Side-chain substitutions in a nanobody directed at a DUF4325 domain

The target was a DUF4325 domain-containing protein from Burkholderiales, with the sequence: MVNIHIKDLVPSASSYADGEVIFKLISEKVAAGEDVVVSFKEIPATPSAFINSAFVRLLEVTSIQNIQQHLKIVDSTKFINDLIKSRLLFASTRH

The starting nanobody, numbered sequentially along its chain, was: QVQLQESGGGLVQPGGSLRLSCAASGSTSNIVLMGWYRQVPGKERELVATIDNDGRTDFADSARGRFTISRGNAKNTVYLQMNNLKPEDTAVYYCWSISRGRRYTKTWGQGTQVTVSS

Co-folded model of the target and the binder:
């Protein structure tokens, strides 16, 4: 199991490039079926650009089912949770 | 514990090149990602480039095509080759690393000044 605290690793969780750092740390582990916990502690808001690069991009390397089963988002606001869920579901159905 | 030491900054004319170096010491076997940020006075630090242990690289749009990032033979040194430098590349450049342990942690270097002016 891998634990990521976003605040500790990227300055503000505010850009596509910031999200790519998170993606690089989690993508192979989630794709291999390892449980990954990502905490939004001390991050009250984030733009969709960050969500897209960190999490939605996982659809490039694994299935939505595998993401839902192995990626856990914690310490996040309801808004952030809903944004991640809706962006993932929308992106997974666009084909 | 990881310590990072940058070098290679300086003054250069527009269109010129610089090569920044970052030497890591301490618990370097735990490093999983290294890279460079830069900071213009009055602005937030922005990511420039990353390199992982497998040599995979990523770049910010502002650096893509002009900068390259590489690792030294001993893998404790990272280089940023900056070509075709522009005045807007003027900033303090910080090496950084992410190490794995009980949790992932990030370490910054002290920074090296790059100034691009005629």
């Amino acid at each position: 199991m891998v634990n990521i605290h976003i605040k500790d690793l990227v300055p503000s969780a505010s850009s596509y490039a910031d999200g790519e750092v998170i993606f690089k740390l989690i993508s192979e582990k989630v794709a291999a079926g390892e449980d990954v916990v990502v905490s939004f502690k001390e991050i009250p808001a984030t733009p969709s650009a960050f969500i897209n690069s960190a999490f939605v991009r996982l659809l490039e390397v694994t299935s939505i089912q595998n993401i839902q089963q192995h990626l856990k988002i914690v310490d996040s606001t309801k808004f952030i949770n809903d944004l991640i869920k809706s962006r993932l579901l929308f992106a997974s159905t666009r084909h | 514990q990881v310590q990072l030491q940058e070098s290679g900054g300086g003054l250069v004319q527009p269109g010129g090149s610089l090569r920044l170096s970052c030497a890591a010491s301490g618990s370097t076997s735990n490093i999983v990602l290294m890279g460079w940020y830069r900071q213009v006075p009055g602005k937030e630090r922005e990511l420039v480039a990353t390199i992982d242990n497998d040599g995979r690289t990523d770049f910010a749009d502002s650096a893509r095509g002009r900068f390259t990032i590489s690792r030294g033979n001993a893998k404790n040194t990272v280089y940023l080759q900056m070509n075709n430098l522009k005045p807007e590349d003027t900033a303090v450049y910080y090496c950084w690393s992410i190490s794995r342990g009980r949790r992932y942690t990030k370490t910054w270097g002290q920074g090296t000044q790059v100034t691009v002016s005629s």

All structures and changes in binding described here were computational predictions, and none was checked by experiment.

Under D58W, in CDR2, predicted binding to the target was better than that of the starting design. The aspartate had formed a salt bridge with target K24 but also lay against the like-charged E20. Tryptophan gave up the bridge and packed on A17 and E20 of the target helix, while binder L33 reached target L25, and binder Y37 and E44 gained hydrogen bonds to target D18 and S12. Replacing a repulsion with nonpolar contact probably outweighed the lost bridge. This variant became the reference, the best design so far, on which further substitutions were made.

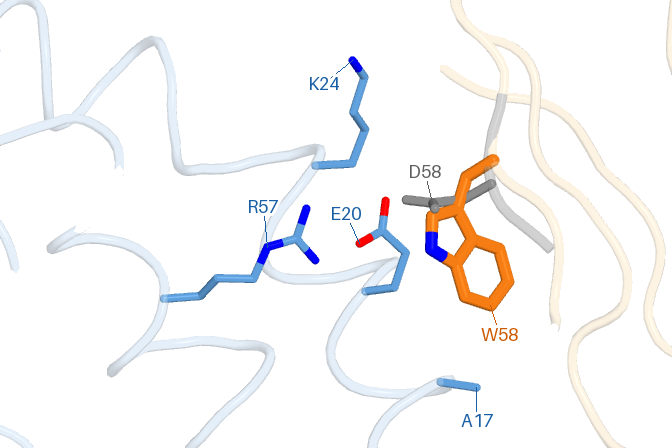
D58W beside target A17, E20, K24 and R57, with the old side chain gray, the new one orange and target residues blue. Only one of the repeated predictions is pictured each time, with dashes for its possible hydrogen bonds; the discussion ignores those that don't recur across predictions.

The next variant carried W58R, and its predicted affinity worsened sharply. Arginine formed a salt bridge with target E20, but lost the packing on A17 and approached the target's own R57. The contacts of binder L33 and Y37 with target L25 and D18 also disappeared, as did a bridge from binder R56 to target E28. With both acidic and basic target residues nearby, either charge seemed liable to meet repulsion here. Tryptophan was retained.

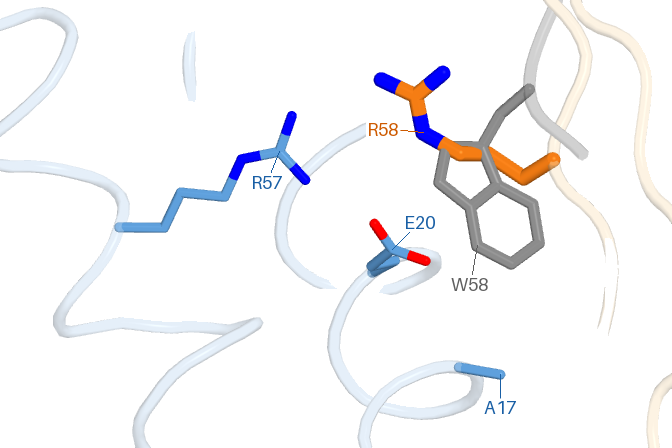
W58R with target A17, E20 and R57.

V32M/I98L/K106R, when placed in the reference, shifted predicted binding strongly for the worse. In the reference, V32 of CDR1 grazed target L25, while in CDR3 I98 packed on target L9 and L25, and K106 lay on L9 and hydrogen-bonded to its backbone. Although each substitution was chemically conservative, the variant could not be placed reliably on the target, and no single change could be blamed. All were discarded.

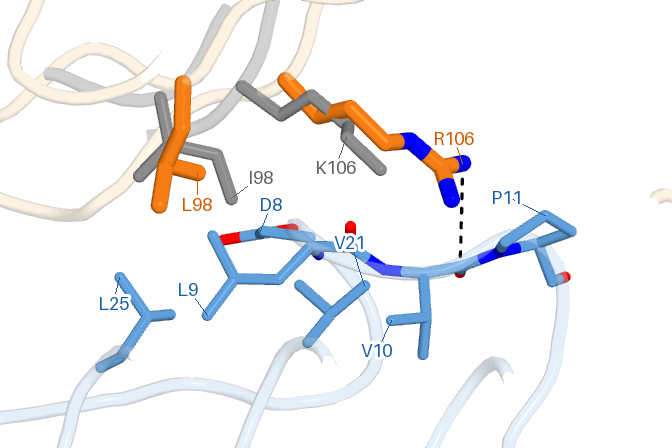
K106R and I98L with target D8, L9, V10, P11, V21 and L25.

Predicted binding, given D52A, dropped. This CDR2 aspartate had both packed against target K24 and paired with its charge, whereas alanine made no lasting contact with the target. The methyl group was presumably too small to engage the lysine, and D52 was kept.

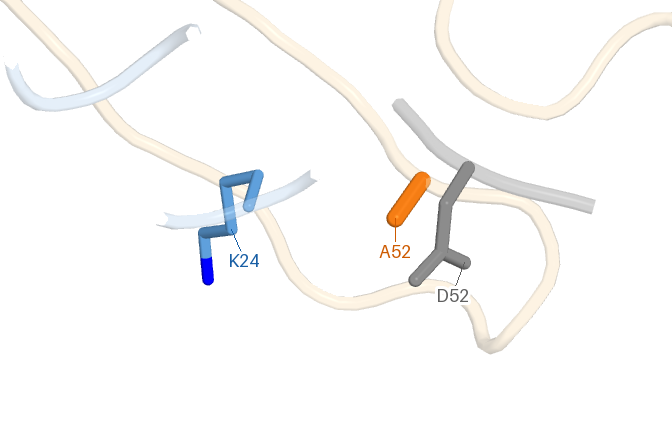
D52A with target K24.

Under R56D/W58I/R102P, modelled binding was better. In CDR2, R56 had bridged to target E28 at the cost of sitting near the positive K24; aspartate instead formed a salt bridge with K24. Isoleucine at 58 preserved the packing on target A17 and E20 and added V21. In CDR3, R102 had only brushed target N3, and proline made no persistent contact. The hydrogen bond to the backbone of target L9 passed from binder K106 to W96, and Y37 lost its bond to target D18. Better charge matching and wider nonpolar packing were both plausible causes, but could not be separated. The variant became the reference.

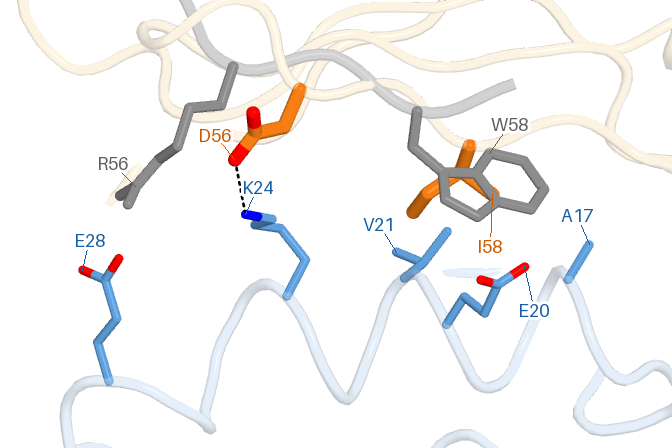
W58I and R56D with target A17, E20, V21, K24 and E28.

With D56M, predicted affinity worsened. Methionine could not replace the salt bridge to target K24 and found no stable contact of its own. This suggested that the acidic group contributed to binding, and the aspartate remained.

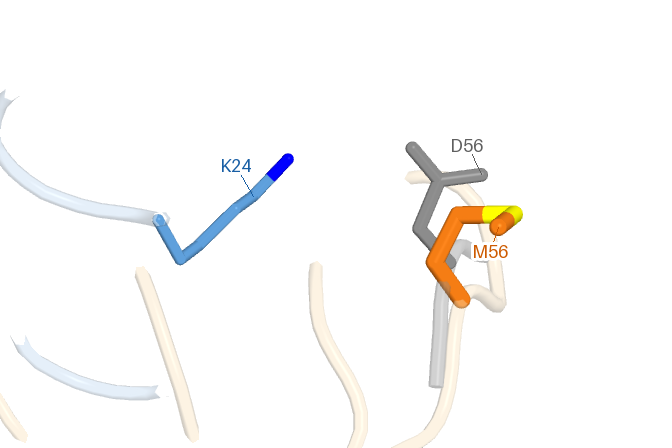
D56M with target K24.

Introducing D52E/D56E/F59Q into the reference produced a large unfavorable shift in predicted binding. Both glutamates still bridged to target K24, and glutamine lost only the marginal contact that F59, also in CDR2, had made with target A17 and E20. Further away, however, binder W96 lost its hydrogen bond to target L9, K106 left target D8, and framework W108 left target P11. The altered loop may have changed how the whole nanobody sat, though the responsible substitution was not identified. None was carried forward.

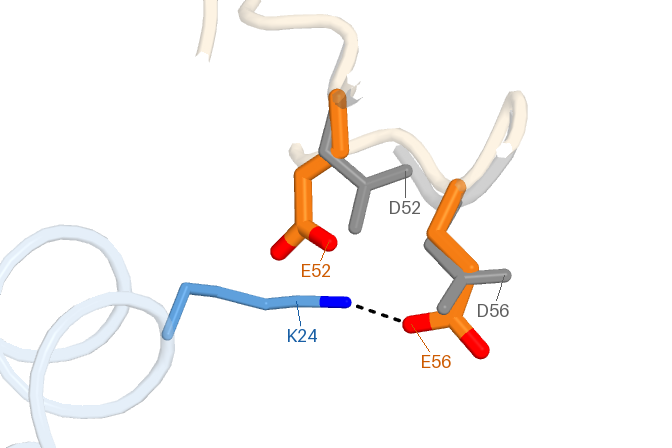
D52E and D56E with target K24.

Computed binding fell steeply given I98R. Isoleucine had packed on the target's L9 and L25, and with arginine no dependable binding arrangement emerged. A long, charged side chain was probably incompatible with this hydrophobic patch, and I98 was retained.

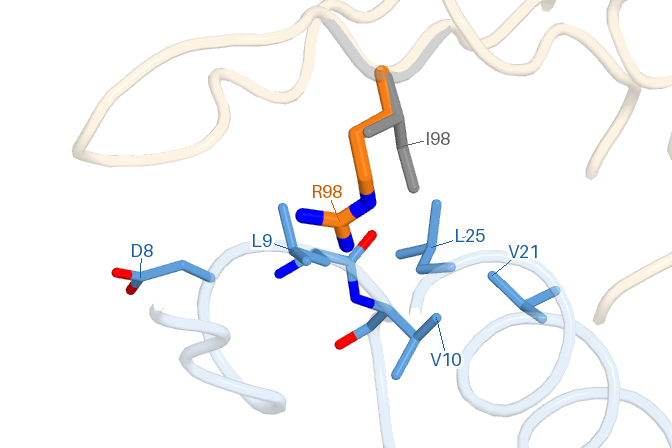
I98R, laid onto the earlier design's pose, with target D8, L9, V10, V21 and L25.

Under D52E/F59I/I98L, predicted binding was much worse. The substitutions affected the partner of target K24, a peripheral phenylalanine and the residue packed on target L9 and L25, but the modelled complex was too uncertain for new contacts to be assigned. Both variants containing I98L had now behaved this way, hinting that the branching of isoleucine mattered. D52E had also appeared in another poor variant, however, and neither was tested alone. The reference was unchanged.

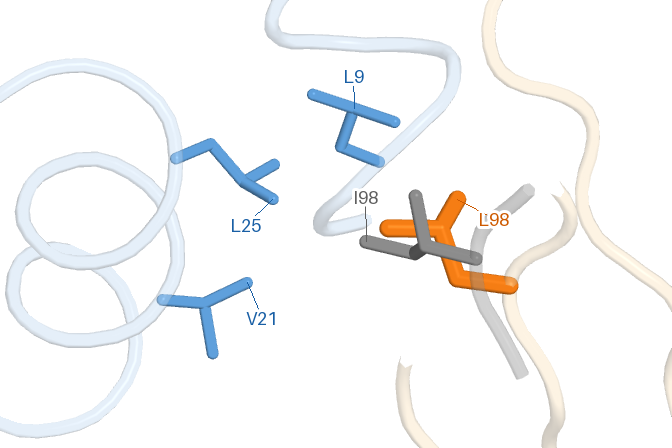
I98L with target L9, V21 and L25.

The CDR1 substitution L33N lowered predicted affinity. Leucine lay only lightly against target V21 and K24 in this reference, and asparagine kept a faint contact with V21. So small a difference did little to explain the result, although a polar amide may have been unwelcome beside the valine. L33 stayed.

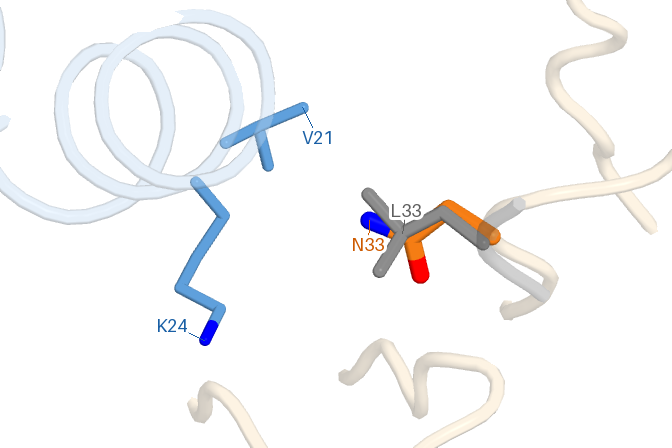
L33N with target V21 and K24.

I58D, which returned the original residue to this position, shifted predicted binding far in the unfavorable direction. The packing on target A17, E20 and V21 was replaced by a carboxylate close to the negative E20. Binder D52 also lost its bridge to target K24, and W96 its hydrogen bond to target L9, although Y37 regained its bond to target D18. The result supported the inference that this site preferred nonpolar contact to charge, and isoleucine was kept.

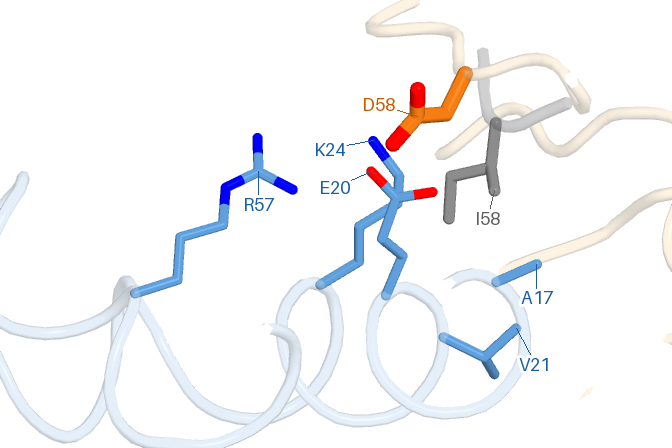
I58D with target A17, E20, V21, K24 and R57.

Modelled binding also dropped given I58H. Histidine merely grazed target E20, and the contacts of binder W96 and K106 with target L9 and D8, respectively, were lost. It did less harm than aspartate, but its polar ring apparently could not cover the helix as isoleucine or the larger tryptophan had. I58 again remained.

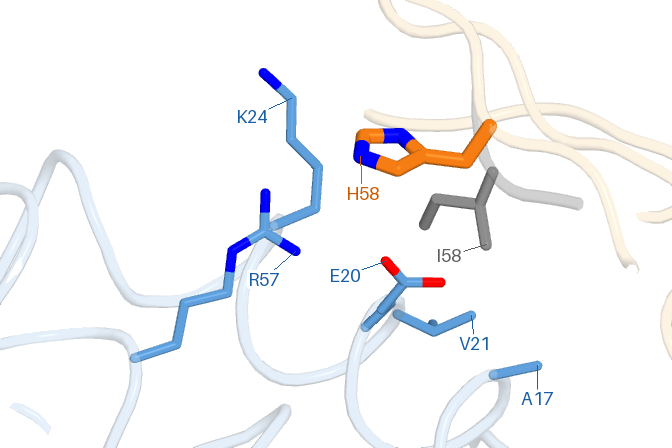
I58H with target A17, E20, V21, K24 and R57.

Under K106A, predicted binding was far better. The lysine had packed on target D8 and L9, but had no salt bridge with D8 and no longer hydrogen-bonded to L9. Alanine retained the L9 contact alone. At the same time, the backbone of binder P102 formed hydrogen bonds with target N3, including a backbone-to-backbone bond, and binder L33 packed on target V21. Removing the long side chain probably let CDR3 settle against the target's N-terminal strand. This variant became the reference.

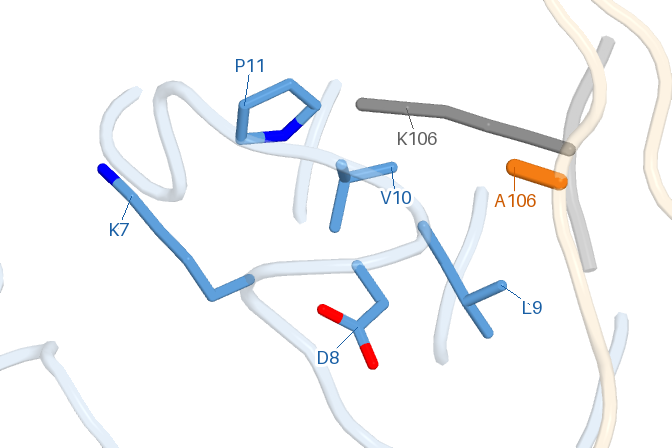
K106A with target K7, D8, L9, V10 and P11.

With T50G, in CDR2, predicted affinity was essentially maintained. Threonine had made only glancing contact with target V21, and glycine made no consistent contact. The side chain evidently contributed little, and without a gain the reference was left as it was.

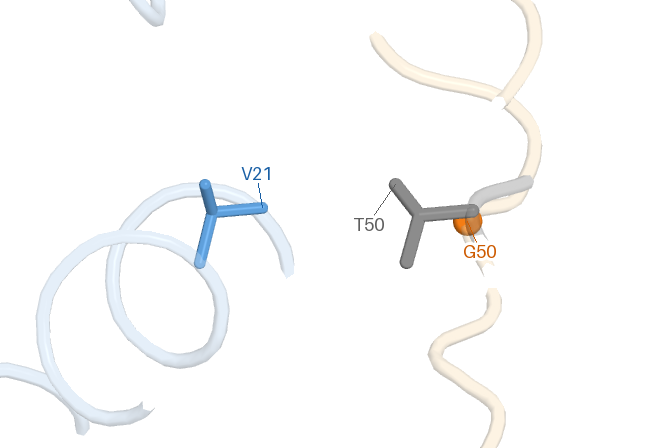
T50G with target V21.

D56E, placed alone in the reference, left predicted binding about where it was. Glutamate preserved the salt bridge to target K24, so charge appeared to matter more than length here. This also suggested that the earlier loss with D52E/D56E/F59Q arose from the other substitutions or their combination, although the reference had since changed. D56 was retained.

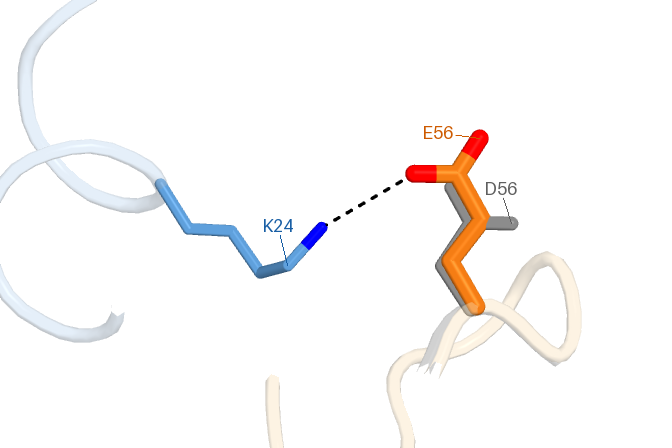
D56E with target K24.

Predicted binding stayed roughly level given D52P. Proline lost the salt bridge but, unlike alanine, still packed on target K24. Binder D56 also lost its bridge, while binder D54 took over, pairing with K24 and hydrogen-bonding to it through the backbone, albeit close to the like-charged target E28. Binder L33 no longer packed on target V21. The loop seemed to have compensated by offering the lysine another acid, and the substitution was not adopted.

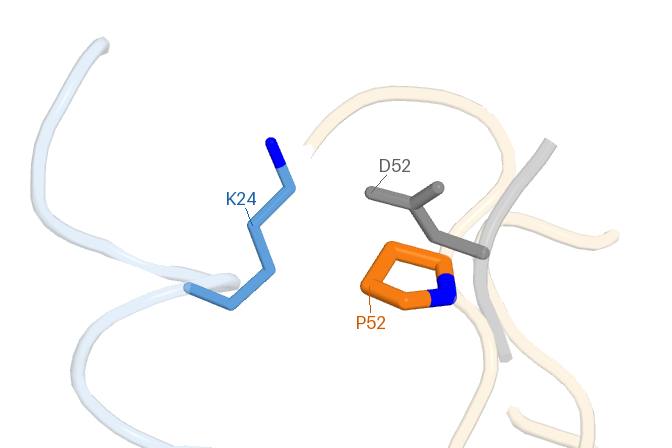
D52P with target K24.

Under F59T/Y104L/T105E, predicted binding was worse. In CDR3, Y104 had packed on target V2, I4, L9 and L25; leucine kept most of this, and the backbone hydrogen bond to target N3, but no longer reached V2. Binder P102 also lost its bonds to N3. Threonine at 59 gave up a slight contact with target A17, and position 105 remained marginal to target L9. The smaller side chain at 104 was a plausible cause, but was not isolated, and the variant was set aside.

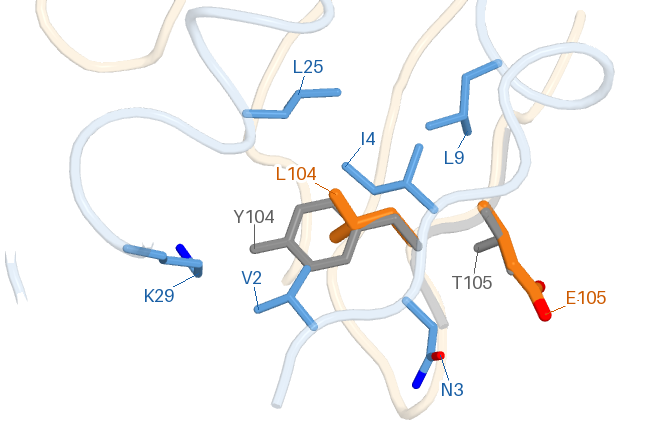
Y104L and T105E with target V2, N3, I4, L9, L25 and K29.

The best design overall was therefore the K106A variant, which differed from the start by R56D/D58I/R102P/K106A. It had a confidently modelled interface and was predicted to bind far better than the starting nanobody. Its sequence was: QVQLQESGGGLVQPGGSLRLSCAASGSTSNIVLMGWYRQVPGKERELVATIDNDGDTIFADSARGRFTISRGNAKNTVYLQMNNLKPEDTAVYYCWSISRGPRYTATWGQGTQVTVSS

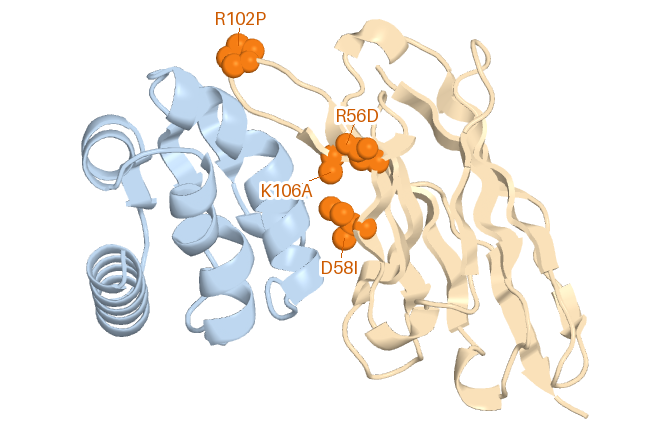
The final complex, with the target pale blue, the binder pale orange and the side chains differing from the start as orange spheres.

Taken together, the predictions favored a binder that covered the target's hydrophobic surface with nonpolar side chains: I98 on target L9 and L25, Y104 on those leucines and target V2 and I4, L33 on target V21, and I58 on target A17, E20 and V21. They favored a small residue at binder 106, with the CDR3 backbone bonded to target N3, and CDR2 acids facing target K24, supplied by D52 and by either aspartate or glutamate at 56. Binder R103 against target H5 and D8, W96 against target L9 and V21, and framework Y37 and W108 on target P11 also formed part of the interface, but were never varied. The predictions disfavored charged or polar residues at binder 58, arginine at 98, asparagine at 33, lysine at 106, and substitutions at 52 or 56 that lost contact with target K24.